# Tuning a nanobody against a DUF4327 protein

Our starting design was a 126-residue nanobody, modelled with all three CDR loops resting on a DUF4327 domain-containing protein from Nostocales.

Target: MIQQVIHPMVKLQRNVQSLVESNIIKPNDRIWKIALLYGDEWQHWKQELLDFGFSTQDPIGDLLAVEKWDDD

Starting design: EVQLVESGGGLVQPGGSLRLSCAASGRISRRYAWAWFRQAPGQEREFVAGIRRLVTTTLYADSVRGRFTNSRDNSKNTLYLQMNSLRAEDTAVYYCAAGRFDAYGLRYLPENMAYWGQGTLVTVSS

Backbone model:
Amino acid sequence: MIQQVIHPMVKLQRNVQSLVESNIIKPNDRIWKIALLYGDEWQHWKQELLDFGFSTQDPIGDLLAVEKWDDD
Amino acid sequence: EVQLVESGGGLVQPGGSLRLSCAASGRISRRYAWAWFRQAPGQEREFVAGIRRLVTTTLYADSVRGRFTNSRDNSKNTLYLQMNSLRAEDTAVYYCAAGRFDAYGLRYLPENMAYWGQGTLVTVSS
């Protein structure tokens, strides 16, 4: 099967999923807790999340549940 | 271009119920939220209820919390507002809108909406 180019937000999801699987964070934790994951890059990812309508107070589980990021 | 068309408004007695529908004519961006606003004569448009595309939580104005239920049917590209226990102060033109949620202020601002419907009148009168 030929797959399309992976949306950049999928990379964020994979990294956050790995932290959940390692019990470092939980799906009920708030999105602001992933700031430690990205250090200097957090402002970029925060802006992307805000552009998709996520606040830093939303649960990480909502981020992980997104199946498709493009509108096509 | 997305067009939003409201329906379901009408005249109802206090304590009664109405269900509003908002049909969208195209795909609303995953970056947008979808919301109801209302405007009584001589008043500014005020937020009623909104749902974000990717977040499970629905936000309600305090004045309608517990009485109104906002929901979305993606297969029909339609937003619903179930209004129960209606009061005279709920009388207004109800507007459907889609646009960006203010994630810093945790609120829906009319100036951030990209698309508006024409409105549907709800009158609550004995």

Numbering runs sequentially along each chain, not by an antibody scheme. Every structure here was predicted, and every effect on binding was judged from the modelled interface rather than measured.

CDR1 lay along the target's acidic tail, around D71. In CDR2, binder L54 nestled against target F52, F54, V66 and W69, while binder R52 and T56 engaged target D58 and D62. CDR3 reached the helix carrying target L50 and D51. Each candidate was built on the best design so far, the incumbent, and compared with it.

## R31I/R52K/R53L

Here's my read on R31I/R52K/R53L: probably a large loss in affinity, with no reliable pose. Binder R31 had leaned on target D51 and F52, and binder R52 had bonded to target D58 and the G53 backbone. Lysine may not bridge both as arginine did, though isoleucine at 31 and leucine at the noncontacting 53 could share the blame.

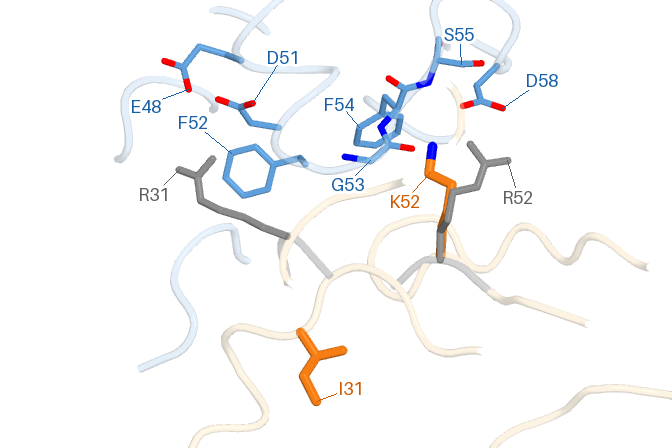
R52K and R31I laid onto the earlier pose near target D51, F52, G53 and D58, with old side chains gray, new ones orange and target residues blue. In every panel, a dashed line is a polar contact in that particular model; the text follows the consensus of the predictions, so the two can differ.

## S29R/R30I/L106R

The S29R/R30I/L106R substitutions boosted predicted affinity, giving a new incumbent. Binder R29 turned a hydrogen bond with target D71 into a salt bridge. I30 gave up arginine's bonds to the target backbone, but escaped the like charge of target K68 and still packed against W69. Where leucine had grazed target S55, R106 bonded to it and paired with D58. Better charge matching plausibly helped.

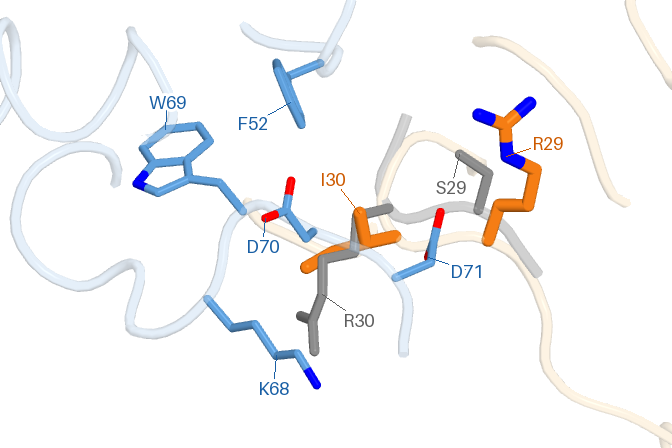
R30I and S29R beside target K68, W69, D70 and D71.

## W34M/L54I/L109P

What W34M/L54I/L109P did to predicted binding was weaken it severely, leaving no trustworthy pose. Binder L54 had filled the target's hydrophobic patch, while W34 and L109 had no steady contact. Isoleucine might have fitted poorly, or losing tryptophan and adding proline might have disturbed the loops' support.

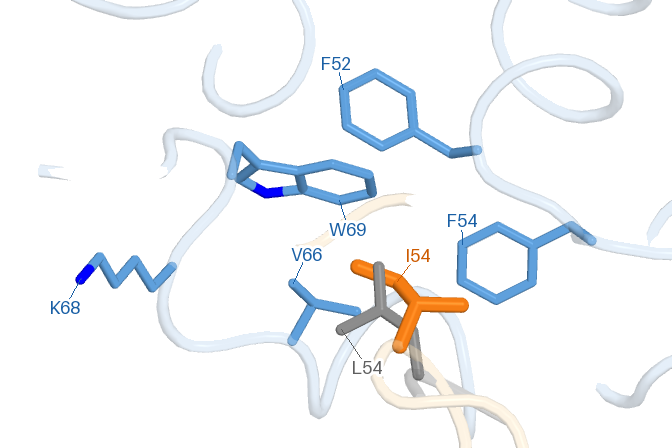
L54I against target F52, F54, V66 and W69.

## L54I/T57S/Y104Q

My read on L54I/T57S/Y104Q: probably no real difference, so the incumbent stayed. Binder I54 kept leucine's partners, which points toward W34M or L109P in the previous failure. S57 still only brushed target D62, and Q104 settled closer against target L50, while hydrogen bonds from the binder's T56 and R106 side chains slipped away.

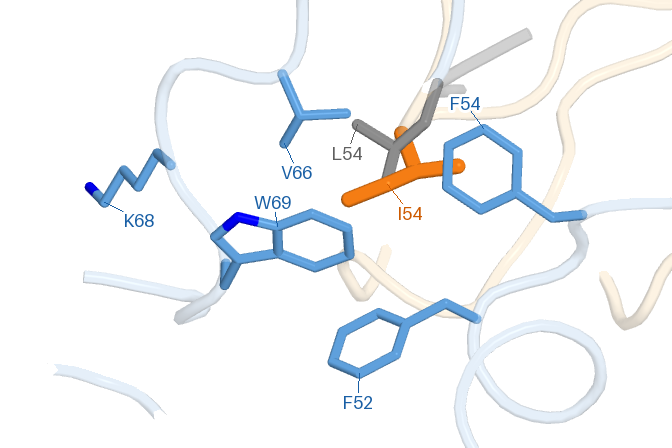
L54I among target F52, F54, V66, K68 and W69.

## V55K/T56S/R106Q

The V55K/T56S/R106Q substitutions badly compromised predicted affinity, and no dependable pose emerged. Binder V55 had packed against target F54 and D58, T56 had gripped D62, and R106 had paired with D58. Losing a compact hydrophobe, a methyl group and a salt bridge together may have been too much.

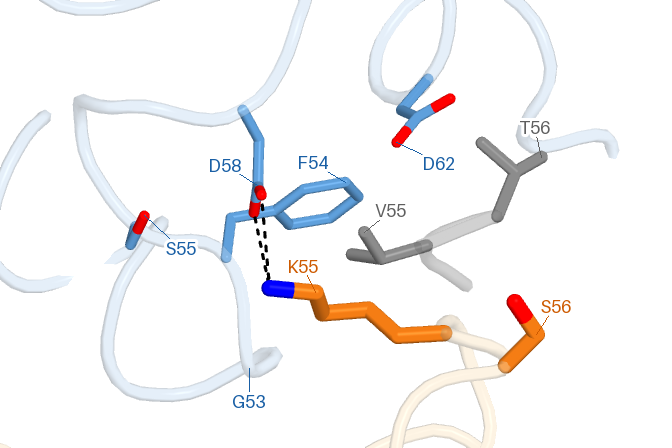
V55K and T56S near target F54, D58 and D62.

## R29Y/L54M/R100Y

What R29Y/L54M/R100Y did to modelled binding was weaken it drastically, with no settled pose. The tyrosines replaced binder arginines that had engaged target D71 and the D51 backbone, and flexible methionine replaced leucine in the hydrophobic patch. Removing positive charge beside an acidic surface is one possible cause.

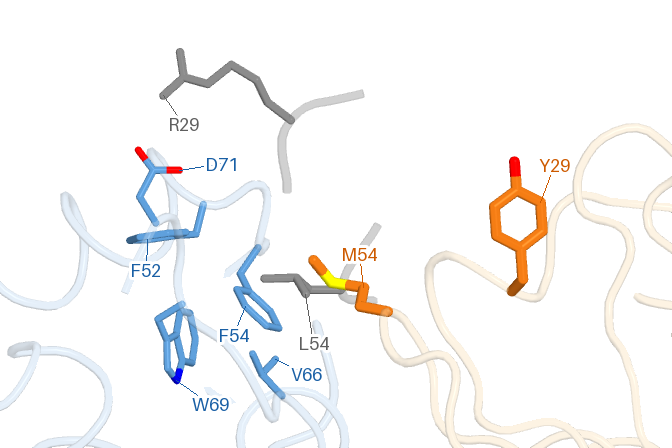
L54M and R29Y with target F52, F54, V66, W69 and D71.

## R31K/L54N/T57V

Here's my read on R31K/L54N/T57V: probably a steep loss, again without a credible pose. Binder 31, against target F52, kept its charge, and 57 had only skimmed D62. I suspect asparagine at 54, since a polar amide is costly to bury among aromatic rings.

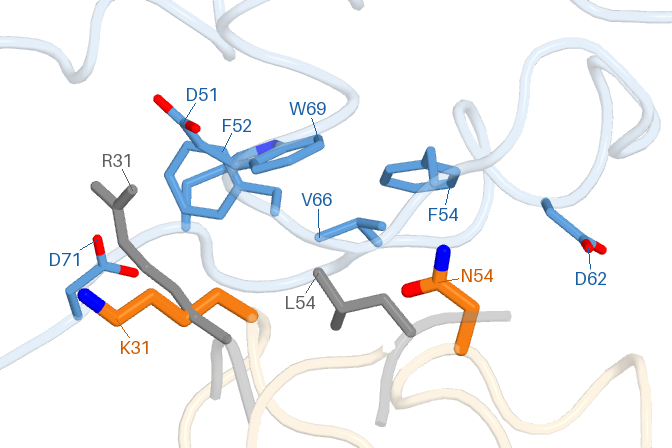
L54N and R31K near target D51, F52, F54 and W69.

## R53Q/Y104Q/P110L

The R53Q/Y104Q/P110L substitutions raised predicted affinity and were carried forward. Binder 53 and 110 had no steady target contact before or after, and glutamine at 104 grazed target L50 just as tyrosine had. The contacts don't explain this gain.

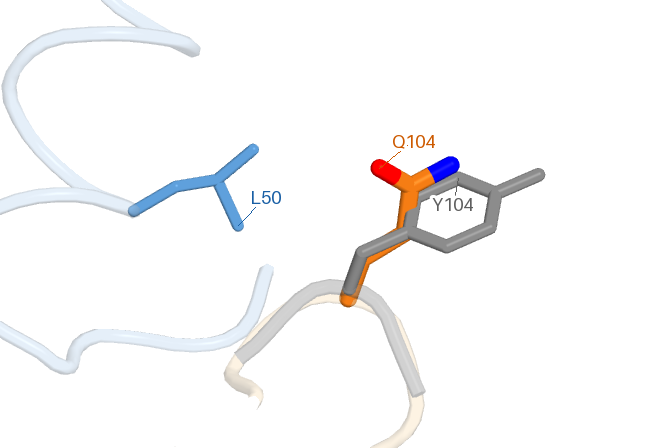
Y104Q next to target L50.

## R31W/R106S

What R31W/R106S did to predicted binding was weaken it. Binder R31 had by then formed a salt bridge with target D51; tryptophan lost it, packing on F52 and D71 instead. Short S106 barely reached target S55 and lost Q57 and D58. Binder L54 also left target W69. Added bulk apparently could not repay the lost charge pairs.

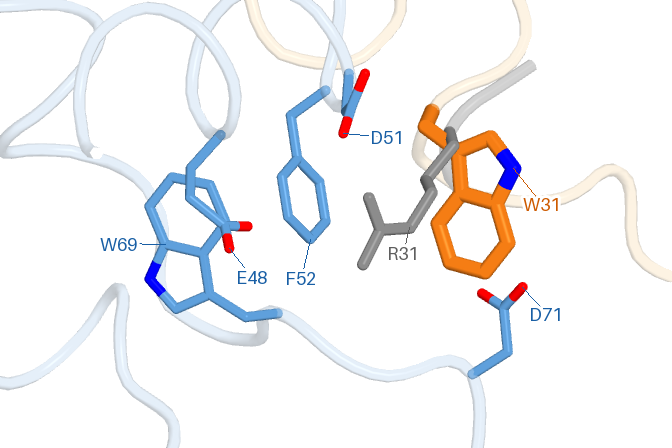
R31W among target D51, F52, W69 and D71.

## R100Y/A103P/R106K

My read on R100Y/A103P/R106K: probably a large drop in affinity. Binder R100's salt bridge with target D51 became a glancing tyrosine contact. P103 kept target L50 but traded G53 for S55. K106 retained only target Q57, suggesting that positive charge alone did not reproduce arginine's reach and hydrogen bonding.

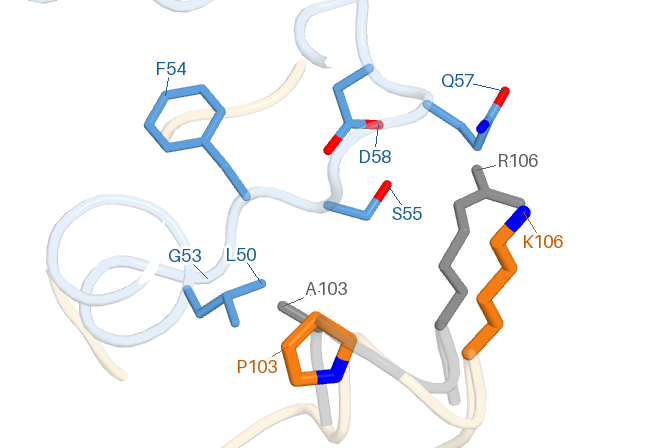
A103P and R106K near target L50, S55, Q57 and D58.

## R29S/L54V

The R29S/L54V substitutions reduced predicted affinity. Binder R29 had drifted to the edge of target D71, and serine actually restored a hydrogen bond there, although binder I30 stopped packing on D71. V54 kept target F52, F54 and V66 but lost W69, so valine was plausibly too short to span the patch.

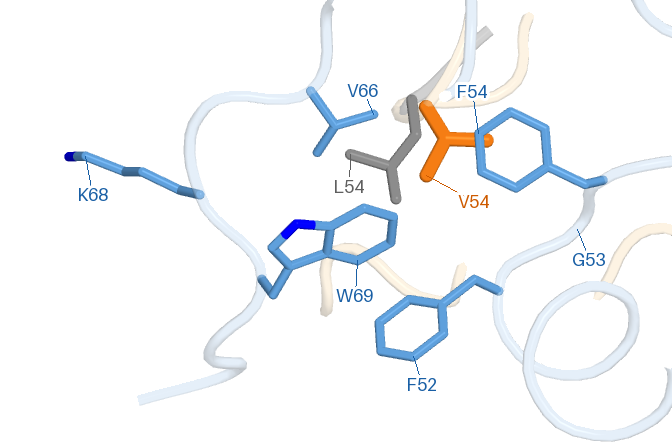
L54V facing target F52, F54, V66 and W69.

## R52L/L54R/F101M

What R52L/L54R/F101M did to computed binding was weaken it sharply, with no convincing pose. Leucine at binder 52 could not replace arginine's bonds to target G53 and D58, arginine at 54 brought charge to the hydrophobic patch, and methionine removed the ring resting on G53. Any of these could have hurt.

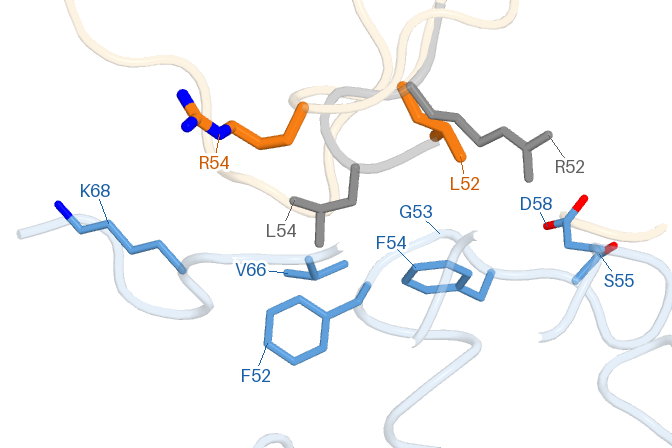
L54R and R52L laid onto the earlier pose near target F52, G53, F54 and D58.

## R29E/L54K

Here's my read on R29E/L54K: probably a major loss, with the pose unresolved. Glutamate put a negative charge where binder R29 had skirted target D71, and lysine put a positive one where leucine had met the aromatic rings. Both looked like chemical mismatches.

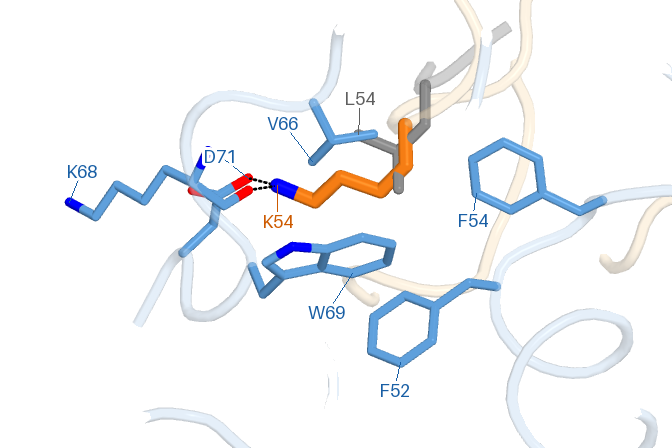
L54K near target F52, F54, V66 and W69.

## R31K/F101Y

The R31K/F101Y substitutions improved predicted affinity, and this candidate became the incumbent. Binder K31 packed on target D51 and F52 without arginine's salt bridge, and Y101 lay on G53 as phenylalanine had. Binder R100 regained its bond to the target's D51 backbone, while R106 lost its bonds to S55 and D58. That mixed exchange doesn't clearly account for the gain.

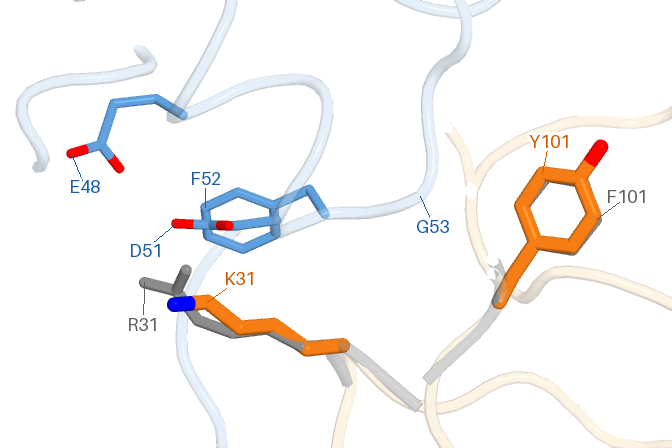
R31K and F101Y beside target D51, F52 and G53.

## K31R/T56S/R106G

What K31R/T56S/R106G did to predicted binding was weaken it, even though binder R31 recovered its salt bridge with target D51. S56 kept the hydrogen bonds to target D62 but lost threonine's packing, and G106 abandoned S55 and Q57. The lost packing may have mattered more than the regained charge pair.

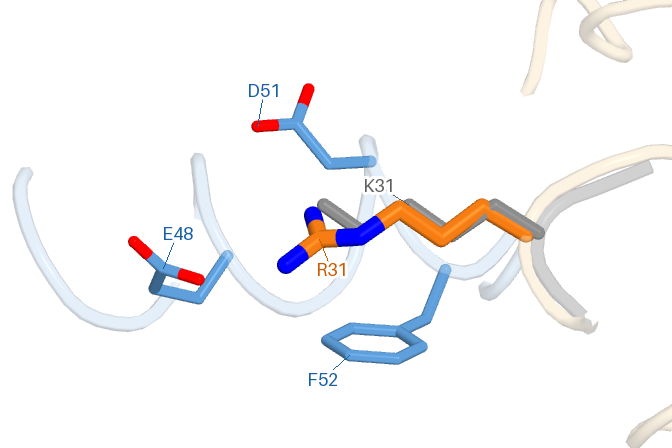
K31R near target E48, D51 and F52.

## Y101K/Q104K/R106I

My read on Y101K/Q104K/R106I: probably a heavy loss, with no pose to trust. Lysine removed the binder's ring from target G53, another lysine arrived where glutamine had brushed target K46 and L50, and isoleucine replaced the arginine along S55 and Q57. Repulsion from K46 and poorer packing were both possible.

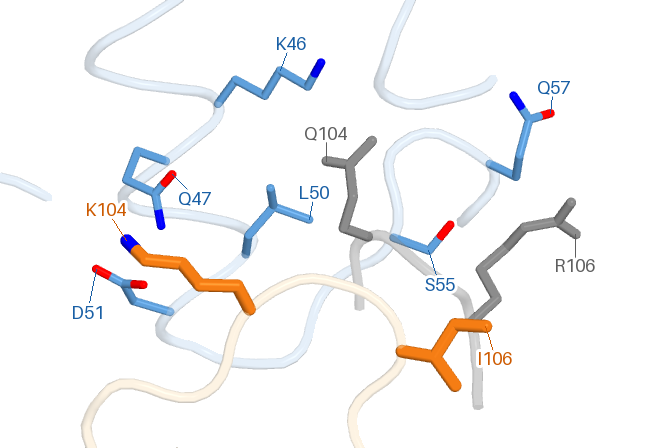
R106I and Q104K near target K46, L50, S55 and Q57.

## What this target wants from a binder

The best design was the R31K/F101Y candidate, which also carried S29R/R30I/L106R and R53Q/Y104Q/P110L. Its predicted binding was far better than the start's, with moderate confidence in the interface.

Final design: EVQLVESGGGLVQPGGSLRLSCAASGRIRIKYAWAWFRQAPGQEREFVAGIRQLVTTTLYADSVRGRFTNSRDNSKNTLYLQMNSLRAEDTAVYYCAAGRYDAQGRRYLLENMAYWGQGTLVTVSS

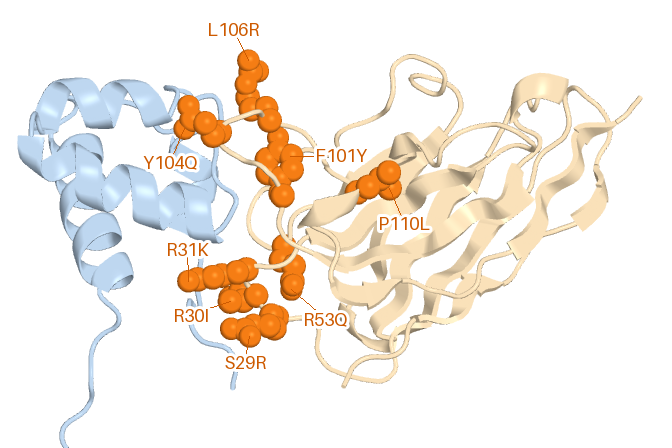
The whole final complex, with the target pale blue, the binder pale orange and side chains that differ from the start as orange spheres.

Substitutions always came in groups, so these preferences are inferences. The predictions favored a branched hydrophobe at binder 54, leucine or possibly isoleucine, spanning target F52, F54, V66 and W69. Around it, they favored keeping binder R52 for target G53 and D58, V55 for target F54, and T56 for target D62.

In CDR1, they favored hydrophobic I30 against target W69, and a positive residue at 31 beside target D51 and F52. In CDR3, they favored R100 at target D51, an aromatic ring at 101 over G53, small A103 against L50, and arginine at 106 along S55 and Q57. Every candidate that replaced that arginine fared worse, although its salt bridge proved dispensable.

The predictions argued against shorter, polar or charged side chains at binder 54, and against stripping positive residues from beside the target's aspartates. They also suggested caution with binder W34 and L109, which may support the interface without touching the target.